# Reading a nanobody interface, one edit at a time

The target is an XRE family transcriptional regulator from Alphaproteobacteria, possibly one domain of a longer protein. Family members typically bind DNA through a helix-turn-helix fold.

Target sequence: MKLREQVGLNIRNLRNSRGLSQEQLALAADLDRSYISEIELAKNSASIDVLERIADALEVDPKELFNERG

The site combines helix faces with nearby loops. Leu20, Leu27, Ala28 and Ala57 offer greasy, mostly small surfaces, and Gln24 is a polar spot among them. Asp30, Asp56 and Glu59 bring negative charge, while Ser17, Arg18 and Gly19 form a more polar edge.

The binder is a nanobody, a single antibody domain that usually binds through three loops, CDR1 to CDR3. Residues are numbered sequentially along the chain, not by an antibody scheme.

Starting binder: QVQLQESGGGLVQAGGSLRLSCAASRSTLIIRWENWYRQPPGMQRELVATITRRGRTGYADSVKGRFTISRDRARNTVYLQMNSLKPEDTGVYYCNANALDSGTDYYYDYWGQGTQVTVSS

Computed backbone of the complex, before any changes:
């Protein structure tokens, strides 16, 4: 699995385990919902700064966004 | 069962302020994430403010700089301070909480019944 796909899957799984919609996560991370969707689907590559904002909103260490799922 | 109750809505002139409150009953639920939505007349409900478990906040562009979400953990209450109100802010405001049921690993959505905010020009 490519890194972008792994990161997207990790974000989706972490969001779902917290019962959050994409819109709720996006608002907390100060991002557009469509951008969260693109990141989760690996249609766009997020910068390190964007990933930090997502990790902060999910209340996880940023390294968890890179955890292997498999 | 957790019940959410909004209060503080009403009629206010443009430029005015209101403070909405959302109180939850005591429960074994661990309330992790709280949100304010609004539904303008004839339109879909939209997310306007969010506050995470650790207190990170987020706001819709249409309300940034005017609305502030805050939490009082001791009273299990969330507030929405709404300043510089505009007629476009008119709608029913709903409190929403994402909470973990202590007996499961599932988050559940809890919703209040809504409070009307009407902003006249």
């Amino acid at each position: 699995m490519k890194l972008r796909e792994q990161v997207g899957l990790n974000i989706r799984n972490l969001r779902n385990s917290r019962g959050l919609s994409q819109e709720q996560l996006a608002l907390a991370a100060d991002l557009d919902r469509s951008y969260i969707s693109e990141i989760e689907l690996a249609k766009n590559s997020a910068s390190i700064d964007v990933l930090e904002r997502i990790a902060d909103a999910l209340e996880v260490d940023p390294k968890e966004l890179f955890n292997e799922r498999g | 069962q957790v019940q959410l109750q909004e209060s503080g809505g009403g009629l206010v002139q443009a430029g005015g302020s209101l403070r909405l409150s959302c109180a939850a009953s005591r429960s074994t639920l661990i309330i992790r994430w709280e949100n304010w939505y609004r539904q303008p007349p004839g339109m879909q409900r939209e997310l306007v403010a969010t506050i995470t478990r650790r207190g990170r906040t987020g706001y819709a562009d249409s309300v940034k700089g005017r609305f502030t979400i805050s939490r009082d953990r001791a009273r299990n209450t969330v507030y929405l301070q709404m300043n510089s109100l505009k007629p476009e802010d008119t709608g029913v405001y709903y409190c929403n909480a994402n909470a973990l049921d202590s007996g499961t690993d599932y988050y559940y959505d809890y919703w209040g019944q809504g409070t009307q905010v009407t902003v006249s020009s």

The structures and binding effects described here are a model's plausible estimates; nothing has been measured. Each step tests its edits on the incumbent, the best design so far.

## 1. p.Arg32Val and p.Trp33Met

Problem: Two neighbouring CDR1 residues change together. Arginine gives way to small, greasy valine, and broad, aromatic tryptophan to slim, flexible methionine. Does the interface miss the larger side chains?

Solution: Predicted affinity is much higher, and both edits enter the incumbent. Binder Trp33 lies against target Leu20, Ala28 and Ala57; Met33 covers Leu20 and Gln24 instead. Position 32 has no steady contact before or after, but binder Asn98 now also packs against Leu20. Perhaps the slimmer Met33 lets the loops settle closer, though the pair was tested only together.

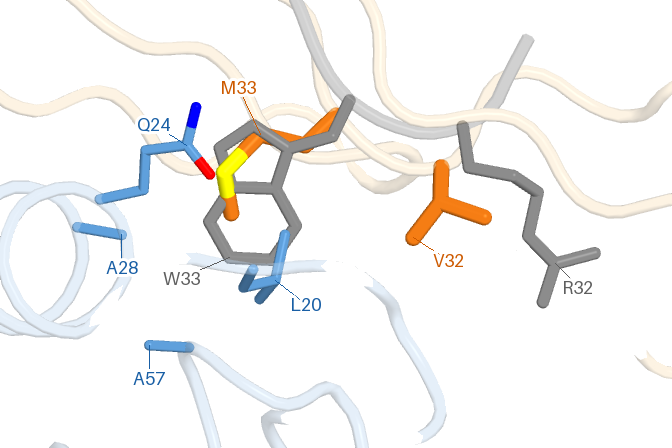
Close-up of p.Trp33Met and p.Arg32Val, with the old side chains gray, the new ones orange and target residues Leu20, Gln24, Ala28 and Ala57 blue. Each close-up shows one of several predicted models, with close polar atoms joined by dashes; some don't hold up in repeat predictions, and the text doesn't count them.

## 2. p.Thr52Lys, p.Asn96Lys and p.Tyr107Pro

Problem: Lysines replace a CDR2 threonine and a CDR3 asparagine, while proline replaces a CDR3 tyrosine. Can the site accept two long positive charges and a stiffer loop?

Solution: The set is predicted to be severely damaging, so the incumbent stands. Before the change, binder Thr52 hydrogen-bonds to target Glu59, Asn96 hydrogen-bonds to Gln24, and Tyr107 lies over Ser17, Arg18 and Gly19. With all three edits, the model finds no placement it trusts. Lysine's length and proline's rigidity are both plausible culprits, but the blame cannot be divided.

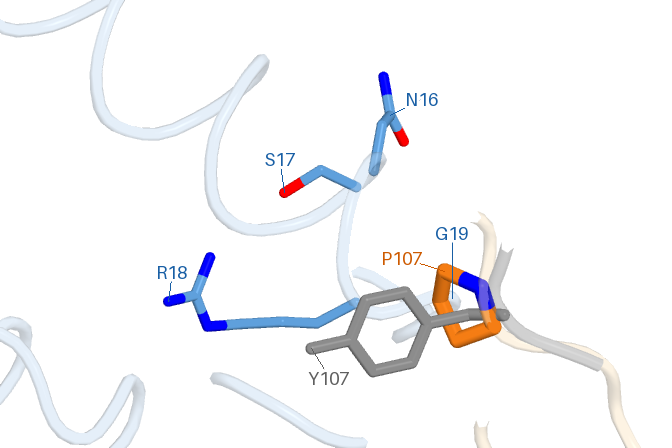
Close-up of p.Tyr107Pro, with the variant laid onto the earlier design's pose, near target residues Asn16, Ser17, Arg18 and Gly19.

## 3. p.Tyr107Gly

Problem: The same CDR3 tyrosine now becomes glycine, alone. What happens when a large aromatic side chain is removed altogether?

Solution: The variant scores above the incumbent in the predictions and replaces it. Tyr107's packing on target Ser17, Arg18 and Gly19 disappears. In its place, the backbone of Gly107 hydrogen-bonds with the backbone of Ser17, and binder Asn98 gains packing on Gly19. A likely reason is size: without a side chain, the loop can come closer to the target.

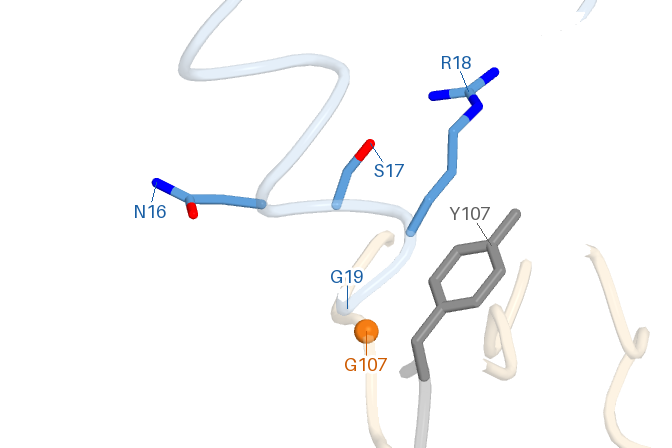
Close-up of p.Tyr107Gly, with target residues Asn16, Ser17, Arg18 and Gly19.

## 4. p.Thr50Val and p.Gly58Leu

Problem: Two CDR2 positions become greasier. Threonine changes to similarly sized valine, and glycine to much larger leucine. Is more hydrophobic surface welcome beside target Leu27?

Solution: No: a large loss is predicted, and the incumbent is kept. Its Thr50 packs on target Leu27 and Ala28, while Gly58 only grazes Leu27. In the variant, no binding arrangement is predicted with confidence. Leucine's added bulk at 58 may be the difficulty, but the valine was never tested without it.

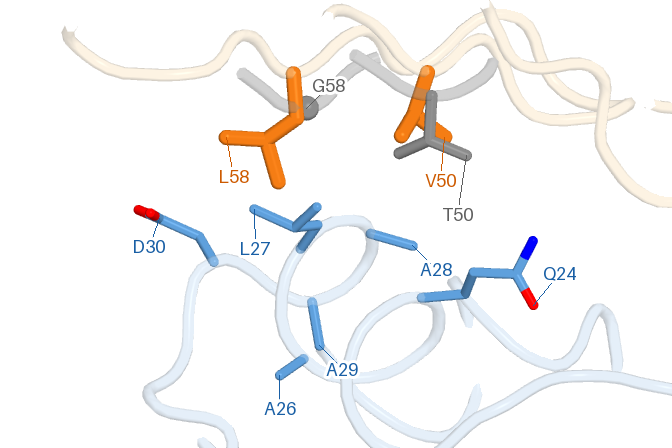
Close-up of p.Thr50Val and p.Gly58Leu, with target residues Gln24, Ala26, Leu27, Ala28, Ala29 and Asp30.

## 5. p.Thr50Leu, p.Gly58Asp and p.Leu100Ile

Problem: Position 50 receives a larger greasy residue and position 58 a negative charge, while a CDR3 leucine becomes its isomer isoleucine. Does this combination suit the site better?

Solution: It scores far below the incumbent by prediction and is dropped. The contacts at stake are Thr50's packing on target Leu27 and Ala28, plus light touches from Gly58 to Leu27 and from Leu100 to Ser17. None can be followed into the variant, whose pose is uncertain. Extra size at 50 and 58 could again cause crowding, but the three edits remain entangled.

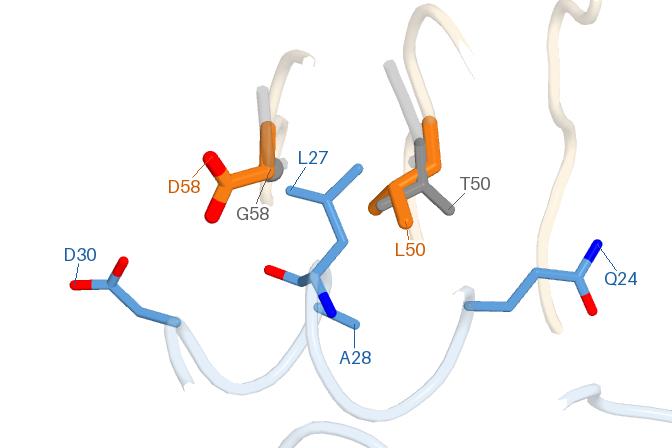
Close-up of p.Thr50Leu and p.Gly58Asp, with target residues Gln24, Leu27, Ala28 and Asp30.

## 6. p.Thr50Lys and p.Gly58Thr

Problem: The same CDR2 pair now receives a long, positively charged lysine and a modest threonine. Could charge succeed at position 50?

Solution: These edits are expected to reduce affinity greatly, and the incumbent remains. Thr50 sits on Leu27 and Ala28 of the target, a greasy patch with little to offer a lysine's charge. That mismatch is a reasonable suspicion, not a demonstrated cause, because position 58 changed too and the model gives no dependable pose.

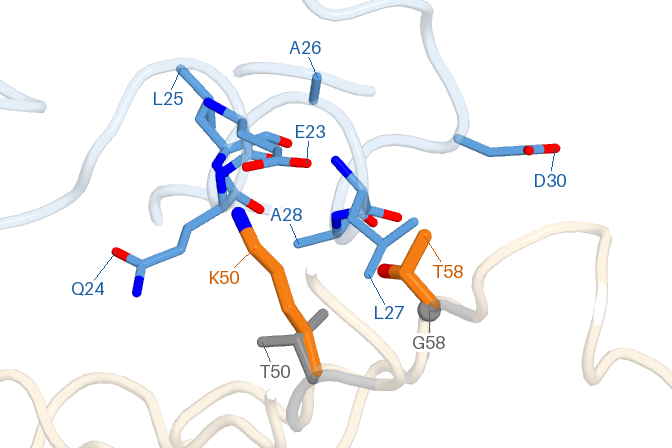
Close-up of p.Thr50Lys and p.Gly58Thr, with the variant laid onto the earlier design's pose, near target residues Glu23, Gln24, Leu25, Ala26, Leu27, Ala28 and Asp30.

## 7. p.Met33Arg, p.Leu100Trp and p.Tyr106Glu

Problem: A CDR1 methionine becomes arginine, and in CDR3 a leucine becomes tryptophan and a tyrosine becomes glutamate. Do larger and charged groups find new partners?

Solution: They do, yet predicted affinity is far lower and the incumbent stays. Arg33 keeps its packing on target Leu20, loses Gln24, and hydrogen-bonds to the backbone of Ala57. Trp100 packs on Arg18, while position 106 still only brushes Ser17. Binder Arg53 and Asp105 also gain hydrogen bonds, to Glu59 and Ser17. The contact list does not explain the drop; burying arginine's charge near greasy residues may be costly.

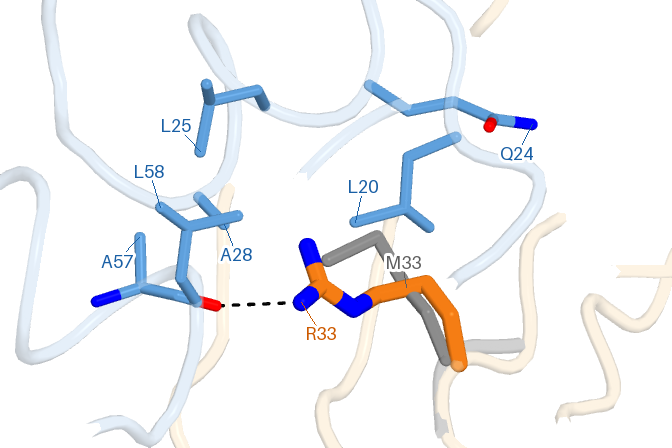
Close-up of p.Met33Arg, with target residues Leu20, Gln24, Leu25, Ala28, Ala57 and Leu58.

## 8. p.Tyr106Asn

Problem: Position 106 in CDR3 changes alone, from a large aromatic residue to a small polar one. How much does the interface rely on that tyrosine?

Solution: Very little, it seems: the edit is predicted to be tolerated, with affinity about level. It brings no improvement, so the incumbent keeps Tyr106. Both tyrosine and asparagine make only slight contact with target Ser17, which fits a position at the margin of the interface.

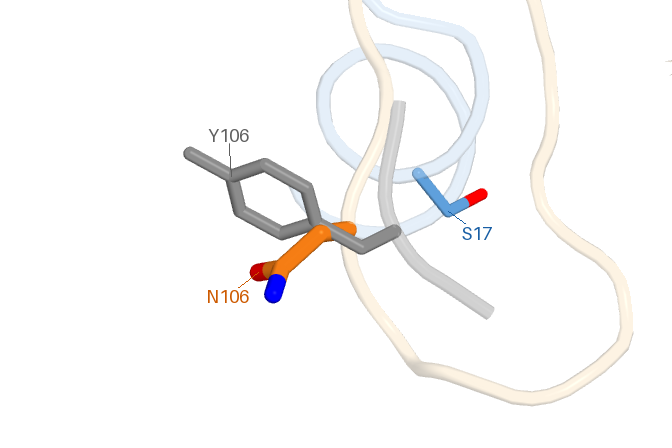
Close-up of p.Tyr106Asn beside target residue Ser17.

## 9. p.Thr50Ile, p.Arg53Val and p.Asn98Ser

Problem: Two CDR2 residues become greasy and branched, while a CDR3 asparagine shrinks to serine. Can the interface absorb all three?

Solution: The trio is predicted to be strongly damaging and is rejected. Ile50 keeps the packing on target Leu27 and Ala28. Val53, however, loses arginine's salt bridge with Glu59. Ser98 gives up hydrogen bonds to Gln24 and the backbone of Gly19, leaving only light touches, and binder Asn35 loses its packing on Gln24. Lost polar and charged contacts probably matter here, though their shares are unknown.

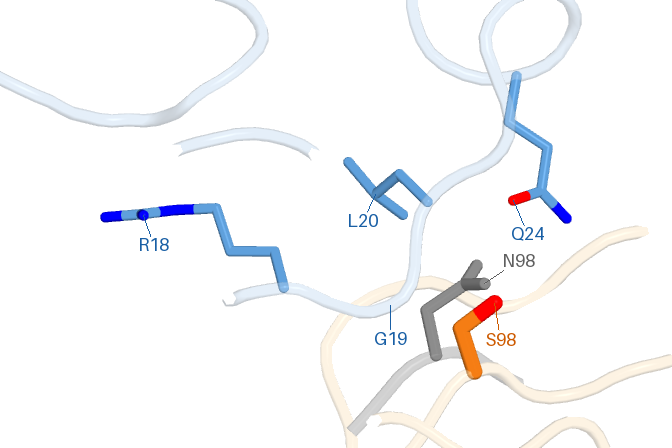
Close-up of p.Asn98Ser, with target residues Arg18, Gly19, Leu20 and Gln24.

## 10. p.Thr52Arg

Problem: A single CDR2 threonine becomes arginine, a long positive side chain facing a negative target residue. Does the opposite charge help?

Solution: The edit scores far below the incumbent in the predictions, which therefore stays. Thr52 hydrogen-bonds to target Glu59 and packs against it; with Arg52, the model cannot settle on a pose. Charge alone would favour arginine beside glutamate, so its greater size is the likelier problem.

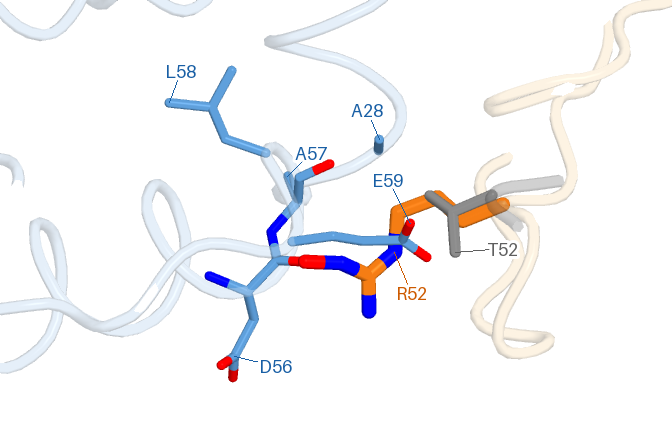
Close-up of p.Thr52Arg, with target residues Ala28, Asp56, Ala57, Leu58 and Glu59.

## 11. p.Thr52Gly, p.Asp105Gly and p.Tyr106Gln

Problem: Position 52 now loses its side chain. In CDR3, aspartate 105 also becomes glycine and tyrosine 106 becomes glutamine. Is less material better?

Solution: A large loss in affinity is predicted, and nothing is carried forward. Gly52 barely reaches target Glu59, having lost threonine's hydrogen bond and packing. Positions 105 and 106 touch Ser17 lightly throughout. Binder Met33 also loses Gln24, and Thr50 loses Ala28, while Arg53 gains a backbone hydrogen bond to Glu59. The missing Thr52 side chain is a plausible contributor, but not an isolated one.

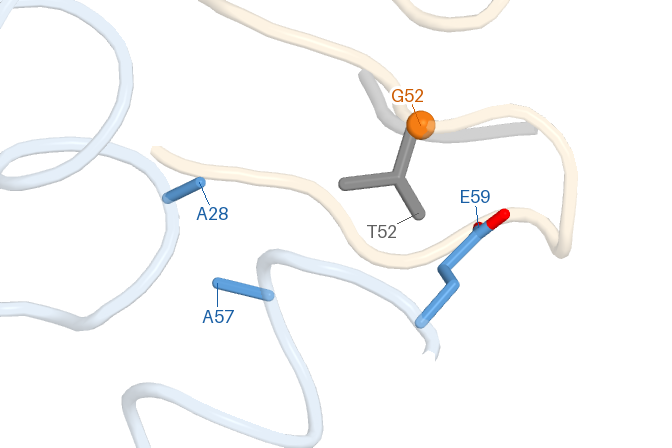
Close-up of p.Thr52Gly, with target residues Ala28, Ala57 and Glu59.

## 12. p.Val32Ile, p.Met33Phe and p.Tyr106Arg

Problem: Two CDR1 residues grow while staying greasy, and a CDR3 tyrosine becomes arginine. Does a fuller CDR1 grip better?

Solution: Predicted affinity is much lower, so the incumbent is unchanged. Ile32 packs on target Arg18 just as Val32 does. Phe33 keeps Leu20 and Gln24 and adds Ala28, and position 106 still barely meets Ser17. The one listed loss is binder Asn98's packing on Gly19. These contacts do not account for so large a fall.

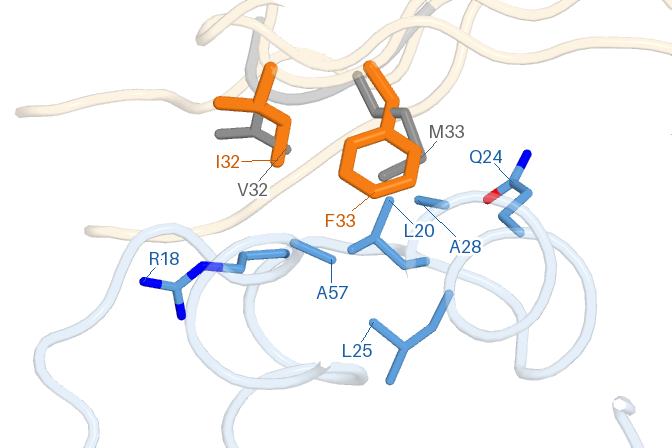
Close-up of p.Met33Phe and p.Val32Ile, with target residues Arg18, Leu20, Gln24, Leu25, Ala28 and Ala57.

## 13. p.Met33Phe and p.Gly107Tyr

Problem: Phenylalanine appears at position 33 again, this time while CDR3 glycine 107 returns to the original tyrosine. Can the two aromatics work together?

Solution: Together they are expected to reduce affinity sharply, and the incumbent holds. It has Met33 on target Leu20 and Gln24, and Gly107 paired backbone to backbone with Ser17. The variant has no reliably predicted pose. Tyrosine's bulk may disturb the close approach at 107, but this step does not separate the edits.

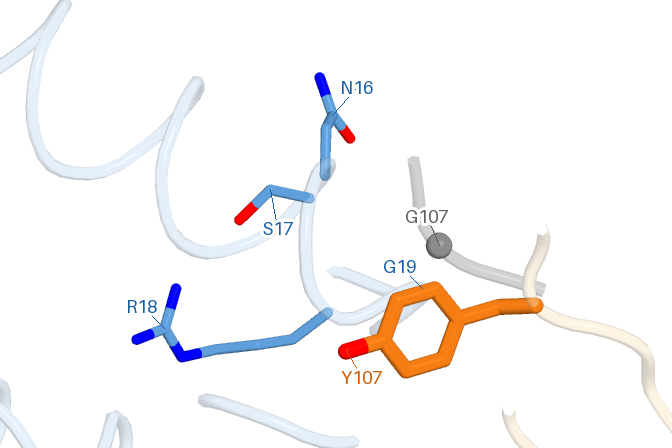
Close-up of p.Gly107Tyr, with target residues Asn16, Ser17, Arg18 and Gly19.

## 14. p.Leu100Ser, p.Tyr106Ser and p.Asp109Glu

Problem: Three CDR3 positions change. Two large residues become serine, and aspartate gains one carbon's length as glutamate. Does a smaller, more polar loop suit this edge?

Solution: The combination is predicted to be advantageous, a plain gain, and all three edits join the incumbent. The side chain of Ser100 hydrogen-bonds to the backbone of target Ser17, which Leu100 merely grazed. Glu109 hydrogen-bonds to Gln24, whereas Asp109 only skimmed Gly19. Ser106 remains marginal. The new polar contacts offer a reasonable explanation, without showing which edit matters most.

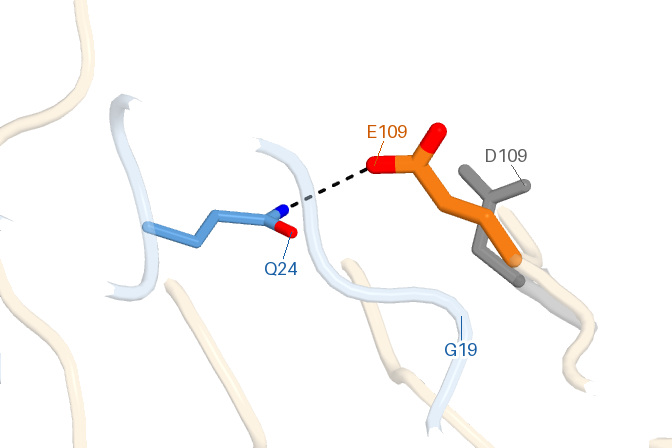
Close-up of p.Asp109Glu, with target residues Gly19 and Gln24.

## 15. p.Asn35Asp, p.Asn96Asp and p.Gly107Ser

Problem: Two asparagines, one in CDR1 and one in CDR3, become negatively charged aspartates, and glycine 107 becomes serine. Will the binder stay where it is?

Solution: It does not, and its predicted affinity falls far below the incumbent's, which is retained. Asn35 packs on target Gln24 and Asn96 hydrogen-bonds to it. In the shifted pose, both aspartates form salt bridges with target Arg12, while Ser107 bonds to target Arg33 and Ser37. The new negative charges probably draw the binder towards Arg12, away from the original site.

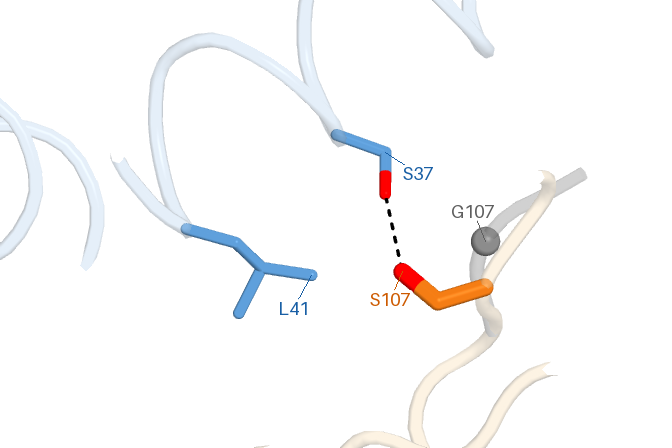
Close-up of p.Gly107Ser, with the old binder laid onto the new pose, near target residues Ser37 and Leu41.

## 16. p.Thr50Ser, p.Arg56Gln and p.Gly107Ala

Problem: Three conservative-looking edits trim threonine to serine, swap arginine for uncharged glutamine, both in CDR2, and add one methyl group at glycine 107. Are they gentle enough?

Solution: Not quite: the set scores below the incumbent by prediction, a clear loss but not among the largest. Ser50 only grazes target Leu27 and Ala28. Gln56 keeps the hydrogen bond to Ala28's backbone but loses the salt bridge with Asp56, as an uncharged residue must. Ala107 loses the backbone pairing with Ser17, and Ser100's bond there goes too. Several small losses may add up.

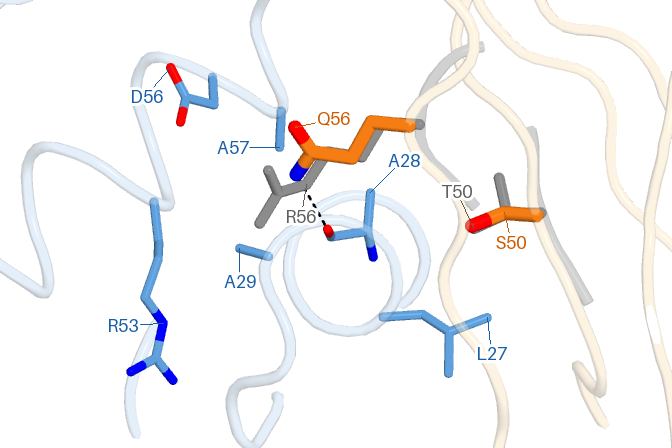
Close-up of p.Arg56Gln and p.Thr50Ser, with target residues Leu27, Ala28, Ala29, Arg53, Asp56 and Ala57.

## 17. p.Ser106Pro

Problem: Serine 106 in CDR3 becomes rigid proline, next to glycine 107. Does stiffening help or hurt?

Solution: Neither, to any clear degree: predicted affinity is essentially unchanged, and the incumbent keeps Ser106. Pro106 lightly touches target Asn16 as well as Ser17, and Gly107 gains a backbone pairing with Asn16. That extra contact earns no visible benefit, and the contacts do not say why.

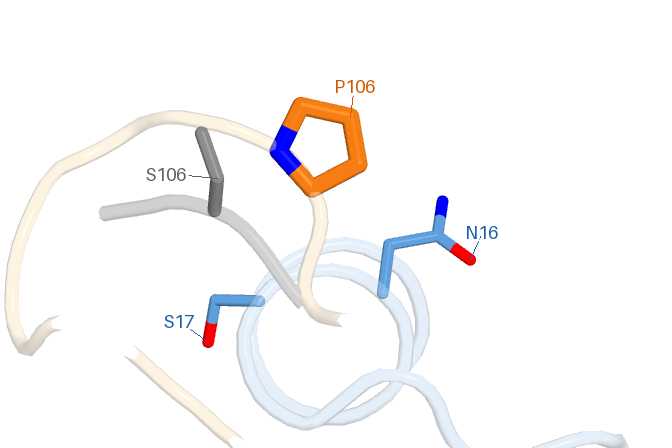
Close-up of p.Ser106Pro, with target residues Asn16 and Ser17.

## 18. p.Met33Phe

Problem: Phenylalanine returns to position 33 in CDR1, now as the only edit. What does it do by itself?

Solution: It is predicted to be tolerated, roughly matching the incumbent, which keeps Met33. Phe33 holds target Leu20 and Gln24 and adds Ala28 and Ala57, while binder Thr52 loses its packing on Glu59. Gain and loss may cancel. Phenylalanine alone therefore looks an unlikely cause of the earlier large drops, although those were tested in a different incumbent.

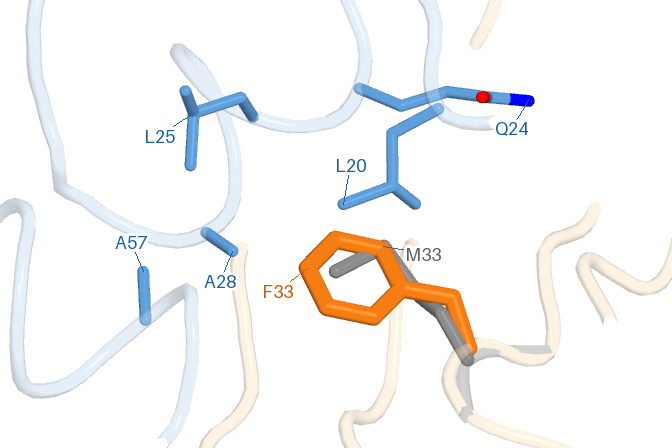
Close-up of p.Met33Phe, with target residues Leu20, Gln24, Leu25, Ala28 and Ala57.

## 19. p.Arg54Asn, p.Arg56Ile and p.Gly107Phe

Problem: Two CDR2 arginines lose their charge, one to asparagine and one to isoleucine, and glycine 107 becomes phenylalanine. Can shape replace charge?

Solution: Predicted affinity is far lower, and the incumbent stands. Asn54 actually gains a side-chain hydrogen bond to target Glu59. Ile56, however, loses the salt bridge with Asp56 and the bond to Ala28's backbone. Phe107 packs on Gly19 but gives up the pairing with Ser17, and the bonds from Ser100 and Glu109 vanish. Lost charge at 56 and added bulk at 107 are both plausible causes.

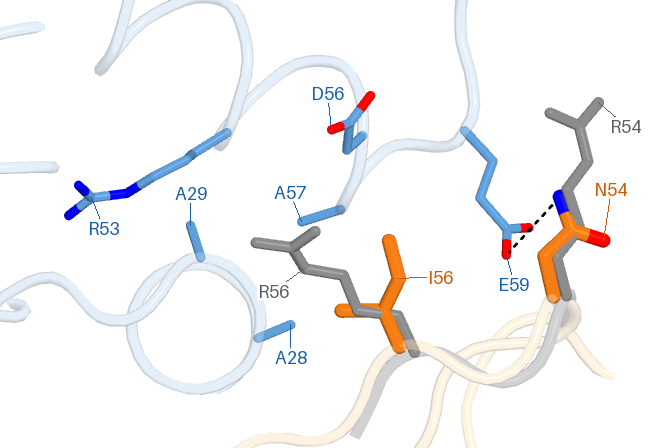
Close-up of p.Arg56Ile and p.Arg54Asn, with target residues Ala28, Ala29, Arg53, Asp56, Ala57 and Glu59.

## What this target wants from a binder

The best design is the incumbent from step 14, carrying p.Arg32Val, p.Trp33Met, p.Leu100Ser, p.Tyr106Ser, p.Tyr107Gly and p.Asp109Glu. Its predicted affinity is far higher than the starting binder's.

Final binder: QVQLQESGGGLVQAGGSLRLSCAASRSTLIIVMENWYRQPPGMQRELVATITRRGRTGYADSVKGRFTISRDRARNTVYLQMNSLKPEDTGVYYCNANASDSGTDSGYEYWGQGTQVTVSS

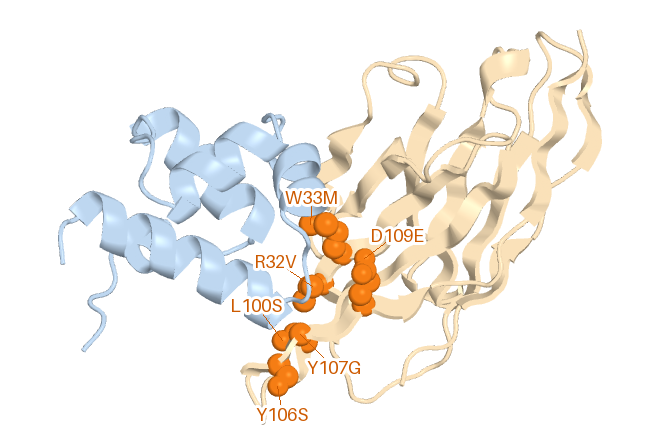
The whole final complex, with the target pale blue, the binder pale orange and the side chains that differ from the start shown as orange spheres.

In CDR1, the predictions favor an uncharged, greasy residue at 33 to cover target Leu20 and Gln24; methionine and phenylalanine perform alike when compared directly. Arginine there failed, but in company.

In CDR2, they favor keeping Thr52, small enough to fit and polar enough to bond Glu59. Arginine fails there by itself. Thr50, against Leu27 and Ala28, and Gly58 beside it are best left alone, although no edit at either was tested singly. Arg56, which pairs with Asp56, also looks worth keeping, with the same reservation.

In CDR3, glycine at 107 is the clearest preference: it beats tyrosine directly, and every later replacement came within a losing set. Polar residues at 96, 98, 100 and 109 reach Gln24, Gly19 and Ser17, and uncharged asparagines at 35 and 96 seem safer than aspartates, which accompanied a shift towards Arg12. Position 106 is permissive and a poor place to seek large gains.

The framework contributes too, through Tyr37 on Gln24, Leu47 on Glu23, Gln24 and Leu27, and Lys64 paired with Asp30; none of these was varied. Overall, the predictions favor compact, polar loops with well-placed charge, and advise against bulk where the backbones meet. A new contact is not, by itself, a sign of a better binder.